The target was a DUF2849 domain-containing protein from Alphaproteobacteria, possibly a single domain of it, and the binder was a nanobody.

Target sequence: MSTLKHKGKGPQAMTANELVSGLNVWMTTDYGWSRDYADALLTEDDDQISIMDETAKAEEFANTVVGAYFIDTVDGKPARYRERFRTHGPSYDTAALINQERV

Starting nanobody: QVKLQESGGGLVQPGESLTLSCAVSVRNFHVLDMGWYRQAPGKQREMVASIKRKGETDYLDSVKGRFTVSRDNTKNTVKLQMNSLKPEDTAIYYCNAEILEGRDRVNYWGQGTQVTVSS

Co-folded model of the target and the binder:
Amino acid sequence: MSTLKHKGKGPQAMTANELVSGLNVWMTTDYGWSRDYADALLTEDDDQISIMDETAKAEEFANTVVGAYFIDTVDGKPARYRERFRTHGPSYDTAALINQERV
Amino acid sequence: QVKLQESGGGLVQPGESLTLSCAVSVRNFHVLDMGWYRQAPGKQREMVASIKRKGETDYLDSVKGRFTVSRDNTKNTVKLQMNSLKPEDTAIYYCNAEILEGRDRVNYWGQGTQVTVSS
Repeated sequence: MSTLKHKGKGPQAMTANELVSGLNVWMTTDYGWSRDYADALLTEDDDQISIMDETAKAEEFANTVVGAYFIDTVDGKPARYRERFRTHGPSYDTAALINQERV
Repeated sequence: QVKLQESGGGLVQPGESLTLSCAVSVRNFHVLDMGWYRQAPGKQREMVASIKRKGETDYLDSVKGRFTVSRDNTKNTVKLQMNSLKPEDTAIYYCNAEILEGRDRVNYWGQGTQVTVSS
């Protein structure tokens, strides 16, 4: 049974978590990190993807971030539903949403 | 933000050697493509040597076999070893860093260091 290994649909983004805070971060266009998804580098350029991967490995080795991985994007947003929650910054309050009325 | 500072220039006799050094202030030096350019009075700036982030090098034909570019990713430095110097190598030498940021190919330049080979 063959398994599809490639999932490179559309521009790629890199996400991780800050080691100290645990907060979700996104690799920026200058290969830094931001908690704001609006600053994320979205790219299909293979050389940039290679730079992003090498940078993420260096940042994991340096214990700046953990759990770095690529995601697919569509129309500037994470393609998978689960990653869309990662785009909500520190001001997102899931508890407030849960406290809203239920039917 | 990338900042570059060249050093090691000076006045030498033909046939002598110099080592130029470029100290680079940046968070992730390993992602930069680096190079050395030179400009003599009345001439256009020309690439002398380049070293890609993955280590691939290229040289101006007139310096091949005499000049060697190298990089140290742990010290954020690029060096140009210049052997068998000739009067025609006299120029201001500039360190350059290049990277694709978003969709823009961005270049950063040092202030330059003078190399003078007396005749």

The site lay along an acidic helical stretch of the target, from Asp47 to Glu59, with Tyr31 on a neighbouring strand and loop residues including Thr29, Asp30 and Thr64. The nanobody approached it with all three CDRs. Numbering is sequential along each chain and follows no antibody scheme. All structures and effects on binding here were computed, and none was measured.

## Round 1: R53K

In the model, R53K made the binder far less sticky toward the target. Arg53 in CDR2 had formed salt bridges with the target's Asp47 and Glu54, hydrogen-bonded to Ser50 and lain against Ile51. With lysine, no reliable pose emerged. Charge alone was apparently not enough, perhaps because arginine's broad guanidinium group can serve several partners at once.

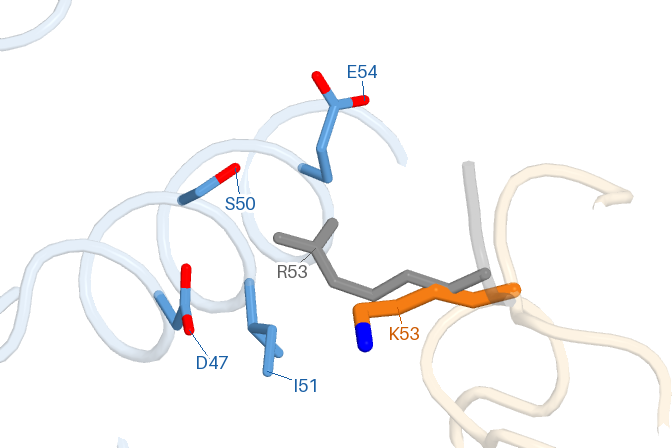
R53K, with the old side chain gray, the new one orange, and target residues Asp47, Ser50, Ile51 and Glu54 blue. Here and below, any dashes link polar atoms that lie close in one sampled model; a bond that most other predictions lack is treated as absent in the text.

## Round 2: N28S

As a result of N28S, predicted affinity fell. Asn28 in CDR1 had only grazed the target's Thr55 and Glu59, yet the serine variant could not be placed with confidence. Such light contacts do little to explain the loss.

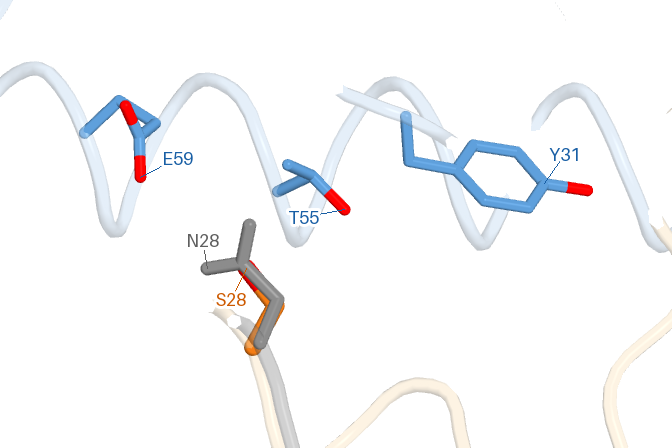
N28S beside the target's Tyr31, Thr55 and Glu59.

## Round 3: R27N

One would expect the R27N variant to bind much more weakly than the starting design. Arg27 in CDR1 had paired with the target's Glu59. Asparagine, shorter and neutral, cannot make that salt bridge, which probably explains why the binding pose became uncertain.

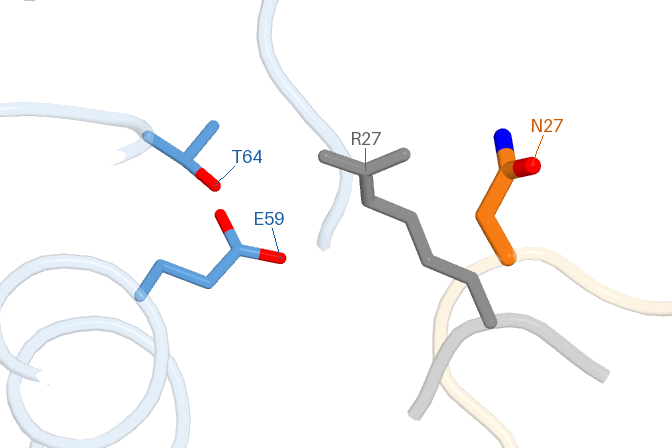
R27N beside the target's Glu59 and Thr64.

## Round 4: I99F

I99F left the modelled binder less sticky. Ile99 in CDR3 had rested against the target's Tyr31, whereas phenylalanine gave no dependable pose. Both are hydrophobic, so the ring's size or shape was the likelier problem.

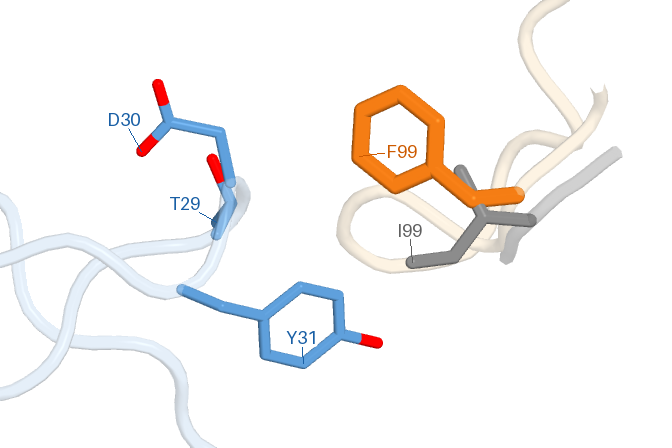
I99F near the target's Thr29, Asp30 and Tyr31.

## Round 5: L100I

With L100I, predicted affinity rose, and this became the best design so far. Like the leucine, Ile100 in CDR3 packed against the target's Gln48 and hydrogen-bonded through its backbone to Tyr31. The differences appeared in CDR1: Arg27 gained packing against the target's Glu59 and a hydrogen bond to Thr64, while Asn28 gained a hydrogen bond to Glu59. The beta-branched side chain may have steadied CDR3 and reseated the whole binder slightly.

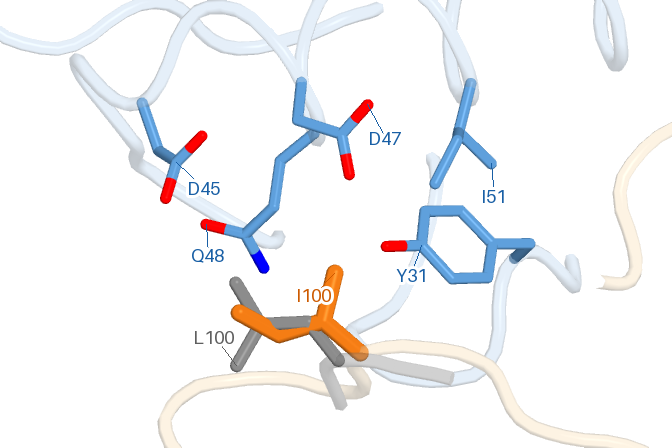
L100I among the target's Tyr31, Asp45, Asp47, Gln48 and Ile51.

## Round 6: G102M

The G102M variant was expected to bind far more weakly than the best design so far. Gly102 in CDR3 had made a backbone-to-backbone hydrogen bond with the target's Thr29, and its backbone also bonded to Gln48. Methionine left the pose unresolved, suggesting that this close approach needed glycine's small size or conformational freedom.

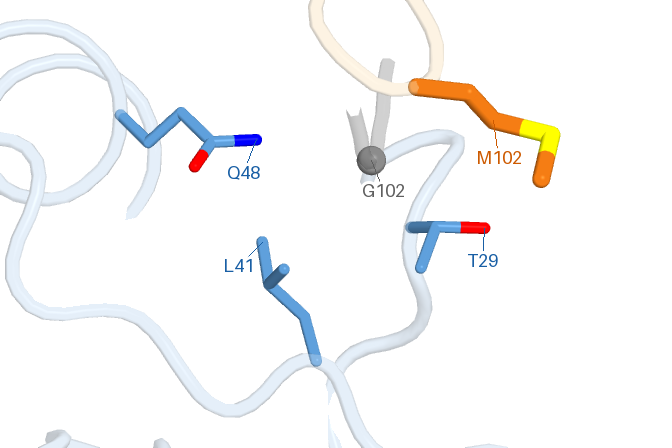
G102M near the target's Thr29, Leu41 and Gln48.

## Round 7: H30F/V31I

H30F/V31I made the binder stickier in the prediction, and both changes were carried forward. In CDR1, His30 had hydrogen-bonded to the backbone of the target's Glu54; Phe30 instead lay against Glu54 and Ala58. Binder Val31 had touched the target's Ile51, and the longer Ile31 reached its Tyr31 as well. Gly102 lost its bond to the target's Thr29. Added hydrophobic packing plausibly helped, though this round could not separate the two changes.

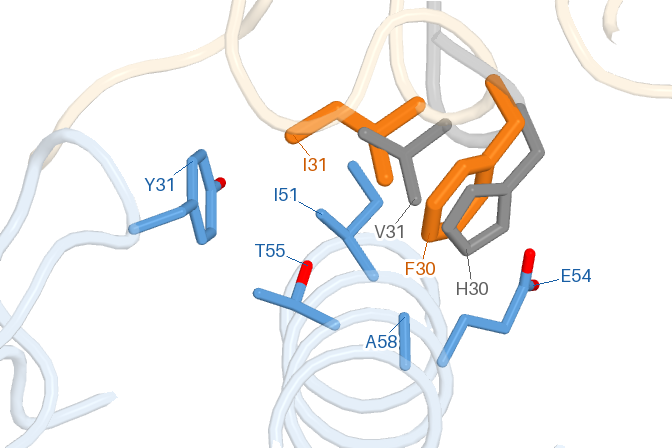
H30F/V31I against the target's Tyr31, Ile51, Glu54, Thr55 and Ala58.

## Round 8: I99L/G102H

As a result of I99L/G102H, computed affinity dropped sharply. Ile99 by then touched both Tyr31 and Ile51 of the target, and leucine kept only Tyr31. His102 preserved the backbone bond to the target's Gln48 and added packing against Thr29. Thinner packing at 99, bulk at 102, or both could have been responsible.

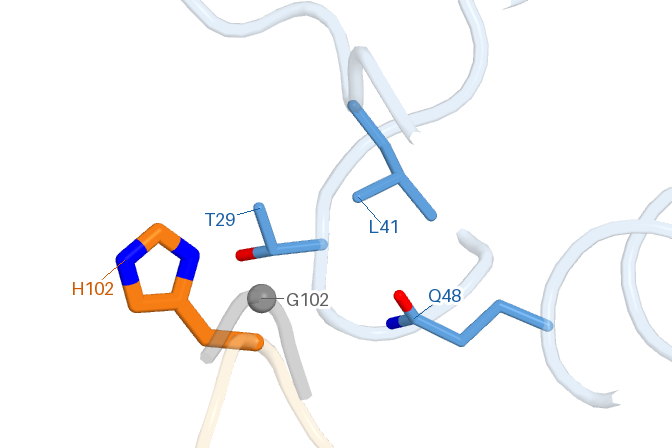
G102H near the target's Thr29, Leu41 and Gln48.

## Round 9: R53H

One would expect the R53H variant to bind much less tightly. Histidine merely brushed the target's Ile51 and Glu54, giving up arginine's salt bridges and its hydrogen bond to Ser50. Short and mostly uncharged, it seemed ill suited to this acidic patch, and the return of the bond from Gly102 to the target's Thr29 did not compensate.

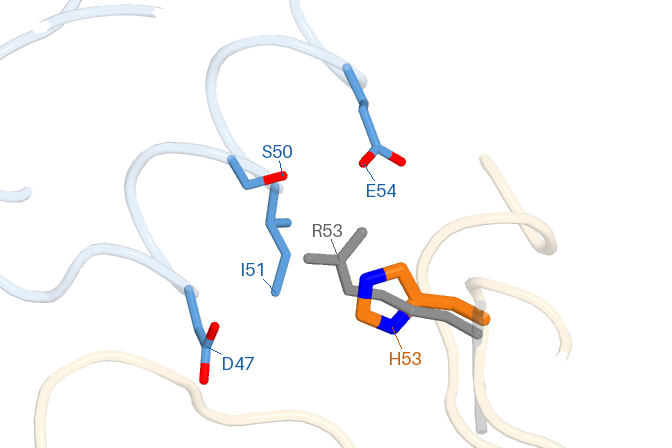
R53H facing the target's Asp47, Ser50, Ile51 and Glu54.

## Round 10: F30H

F30H left the modelled binder about as sticky as before, so Phe30 stayed. The reversion traded packing on the target's Glu54 and Ala58 for the original hydrogen bond to the Glu54 backbone. Since either ring served, V31I had probably supplied most of the gain in round 7.

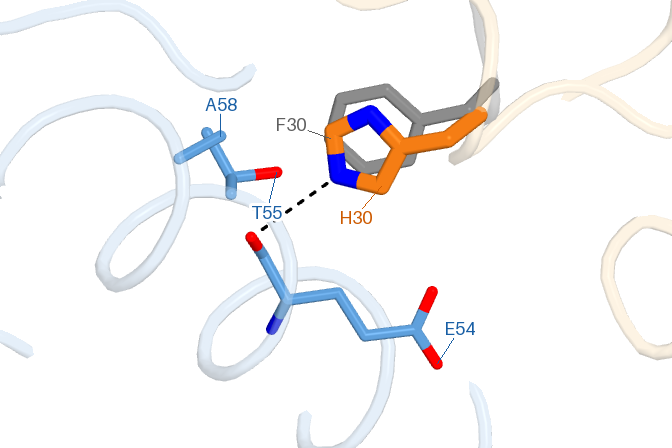
F30H beside the target's Glu54, Thr55 and Ala58.

## Round 11: N28Q/I31L

N28Q/I31L brought a large fall in predicted affinity. Gln28 kept the hydrogen bond to the target's Glu59, but Leu31 held only Ile51 and lost the target's Tyr31. Binder Ile99 also slipped off Ile51, although Gly102 regained Thr29. A loosened hydrophobic cluster is a reasonable reading, but neither change was tested alone.

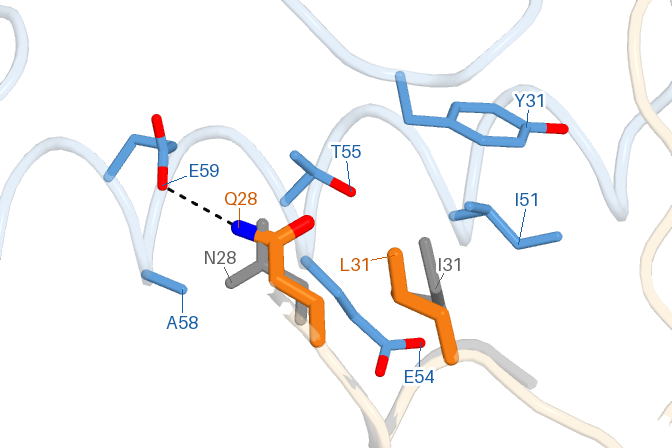
N28Q/I31L against the target's Tyr31, Ile51, Glu54, Thr55, Ala58 and Glu59.

## Round 12: G102Y

The G102Y variant was expected to bind far more weakly. Tyrosine retained glycine's backbone bond to the target's Gln48 and added packing against Thr29, so the contacts alone did not explain the drop. As with methionine and histidine, a large side chain may have strained the CDR3 loop.

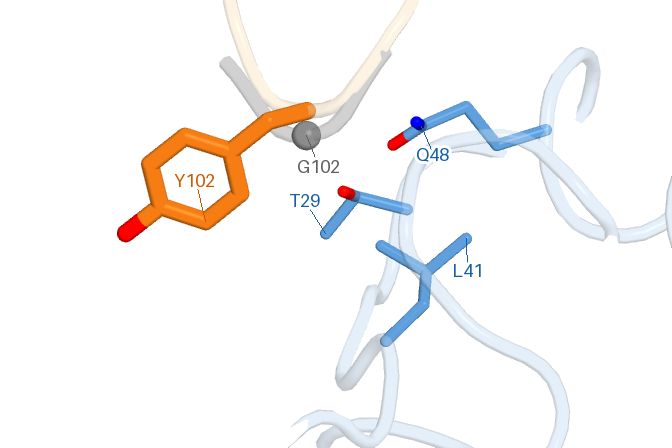
G102Y near the target's Thr29, Leu41 and Gln48.

## Round 13: R27Y/R53H

In the model, R27Y/R53H made the binder much less sticky. It removed the arginines that had paired with the target's Glu59 and with its Asp47 and Glu54, and no trustworthy pose remained. R53H had already been very costly alone, so the tyrosine's share was unclear.

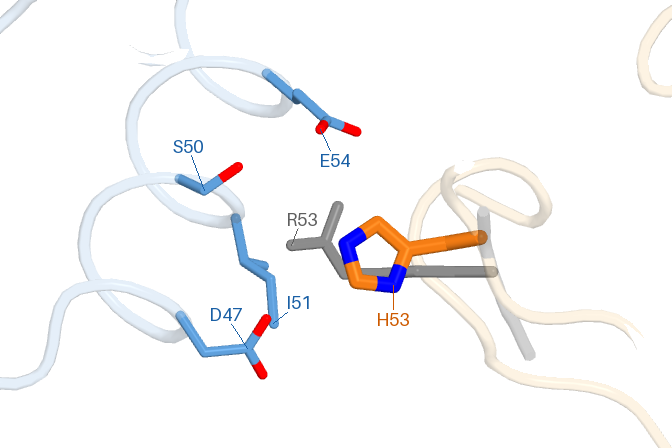
R53H with the target's Asp47, Ser50, Ile51 and Glu54.

## Round 14: F30V

As a result of F30V, predicted affinity declined. Where phenylalanine had covered the target's Glu54 and Ala58, valine hardly reached Glu54, though Gly102 recovered its bond to Thr29. Valine offered neither phenylalanine's surface nor histidine's hydrogen bond, which would explain why it fared worse than both.

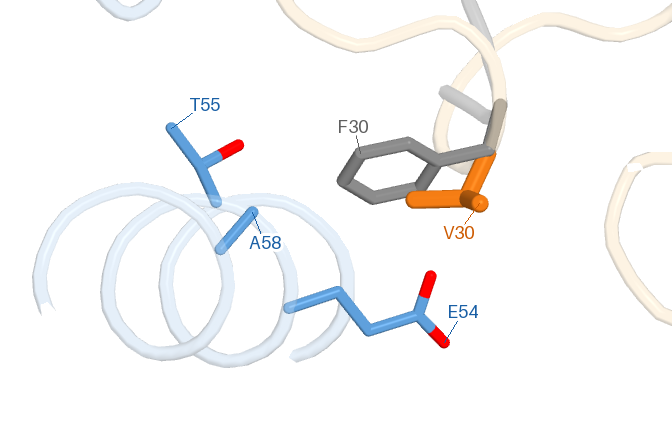
F30V beside the target's Glu54, Thr55 and Ala58.

## Round 15: I99E

One would expect the I99E variant to bind much more weakly. Isoleucine had packed against the target's Tyr31 and Ile51, while glutamate yielded no convincing pose. A carboxylate was probably unwelcome on a hydrophobic patch surrounded by acidic residues.

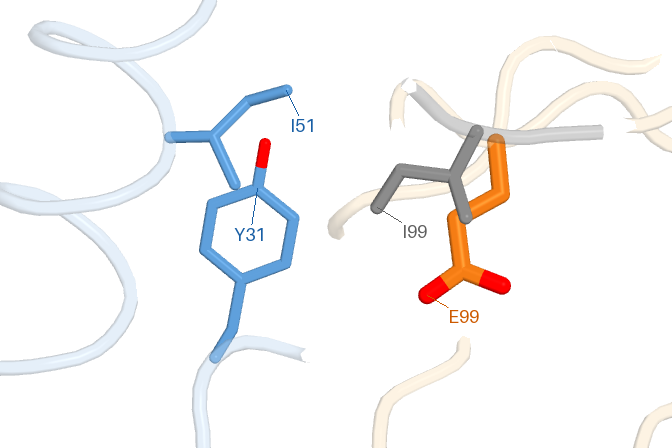
I99E facing the target's Tyr31 and Ile51.

## Round 16: N28H

N28H rendered the modelled binder stickier, making it the best design so far. Histidine kept asparagine's hydrogen bond to the target's Glu59 and also packed against that residue, and the Gly102 bond to the target's Thr29 reappeared. The imidazole likely helped by combining a polar group with a flat packing surface.

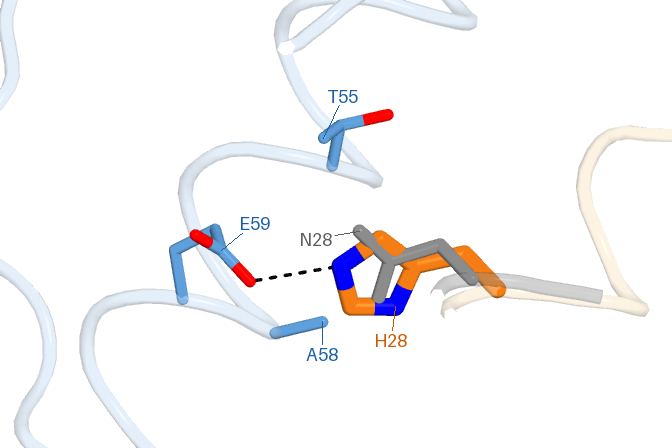
N28H beside the target's Thr55, Ala58 and Glu59.

## Round 17: T57I/E101K

With T57I/E101K, predicted affinity was essentially unchanged, and the pair was not kept. Position 57 in CDR2 made no lasting target contact with either residue. In CDR3, Glu101 had rested against the target's Asp30; Lys101 formed a salt bridge with it and touched the target's Val103, while Gly102 lost its bond to Thr29. The new charge pair brought no net benefit, perhaps because solvent exposure weakened it.

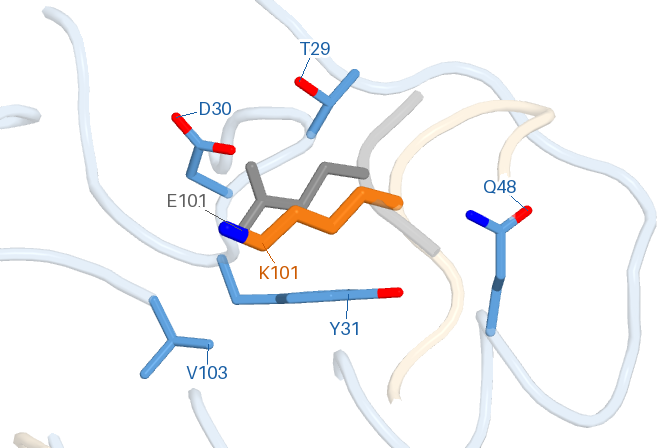
E101K among the target's Thr29, Asp30, Tyr31, Gln48 and Val103.

## Round 18: D58E

The D58E variant was expected to bind about as tightly as the best design so far, and was not adopted. Neither acid at this CDR2 position touched the target consistently, so the extra methylene presumably had little to affect.

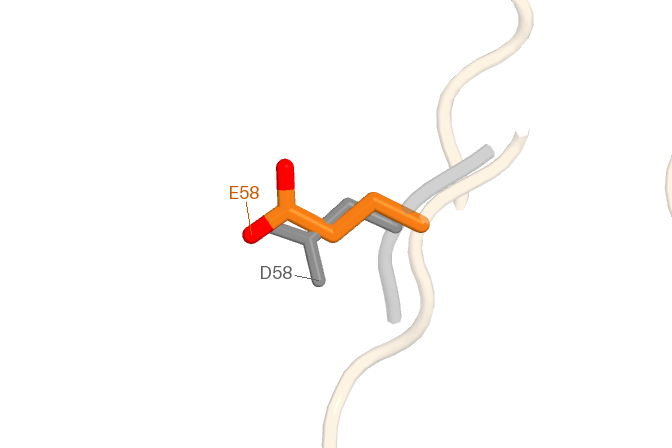
D58E, with no target residue close enough to be drawn.

## Round 19: H28F/E101D

H28F/E101D left the modelled binder far less sticky. Phe28 spread over the target's Thr55, Ala58 and Glu59 but could not make histidine's hydrogen bond. Asp101 stayed against the target's Asp30 and added packing and a hydrogen bond to Thr29. Meanwhile, binder Ile99 lost the target's Ile51, and Gly102 lost its bond to Thr29. The missing hydrogen bonds and looser hydrophobic packing may have outweighed the new contacts, but neither change could be singled out.

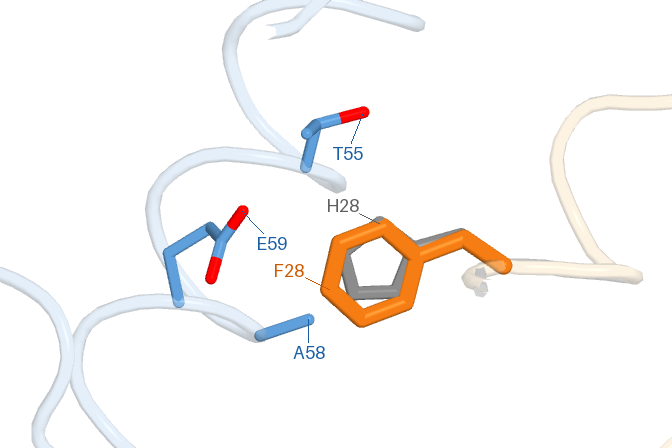
H28F beside the target's Thr55, Ala58 and Glu59.

## What the target wants

The best design overall came from round 16 and carried N28H/H30F/V31I/L100I. It was predicted to bind far better than the starting nanobody, with a confidently modelled interface.

Final nanobody: QVKLQESGGGLVQPGESLTLSCAVSVRHFFILDMGWYRQAPGKQREMVASIKRKGETDYLDSVKGRFTVSRDNTKNTVKLQMNSLKPEDTAIYYCNAEIIEGRDRVNYWGQGTQVTVSS

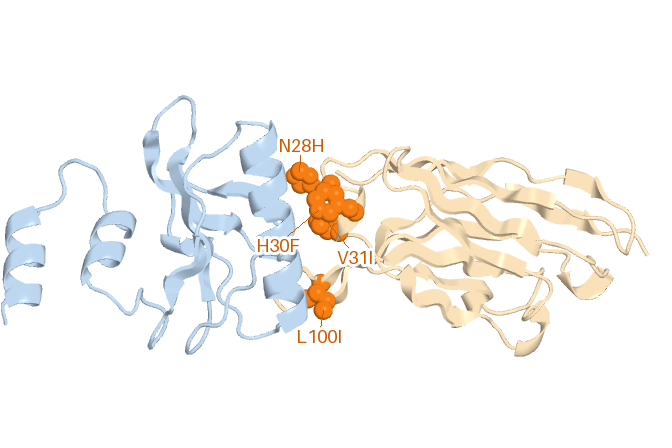
The final complex, with the target pale blue, the binder pale orange and the side chains that differ from the start as orange spheres.

The predictions favored an arginine at each end of the target's acidic helix: binder Arg53 for Asp47, Ser50 and Glu54, and binder Arg27 for Glu59 and Thr64. Beside Arg27, they favored histidine at 28, which both hydrogen-bonded to Glu59 and packed against it. Position 30 did best with a ring, either phenylalanine or histidine, near the target's Glu54.

Between these anchors, the target's Tyr31 and Ile51 were best matched by isoleucines at binder positions 31 and 99. Isoleucine was also preferred over leucine at 100, against the target's Gln48, and glycine at 102, where the backbone approached Thr29 and Gln48. Positions 57, 58 and 101 looked more tolerant, on limited evidence.

The predictions argued against replacing either arginine, even with lysine at 53. They also disfavored serine at 28, valine at 30, phenylalanine or an acid at 99, and bulky side chains at 102.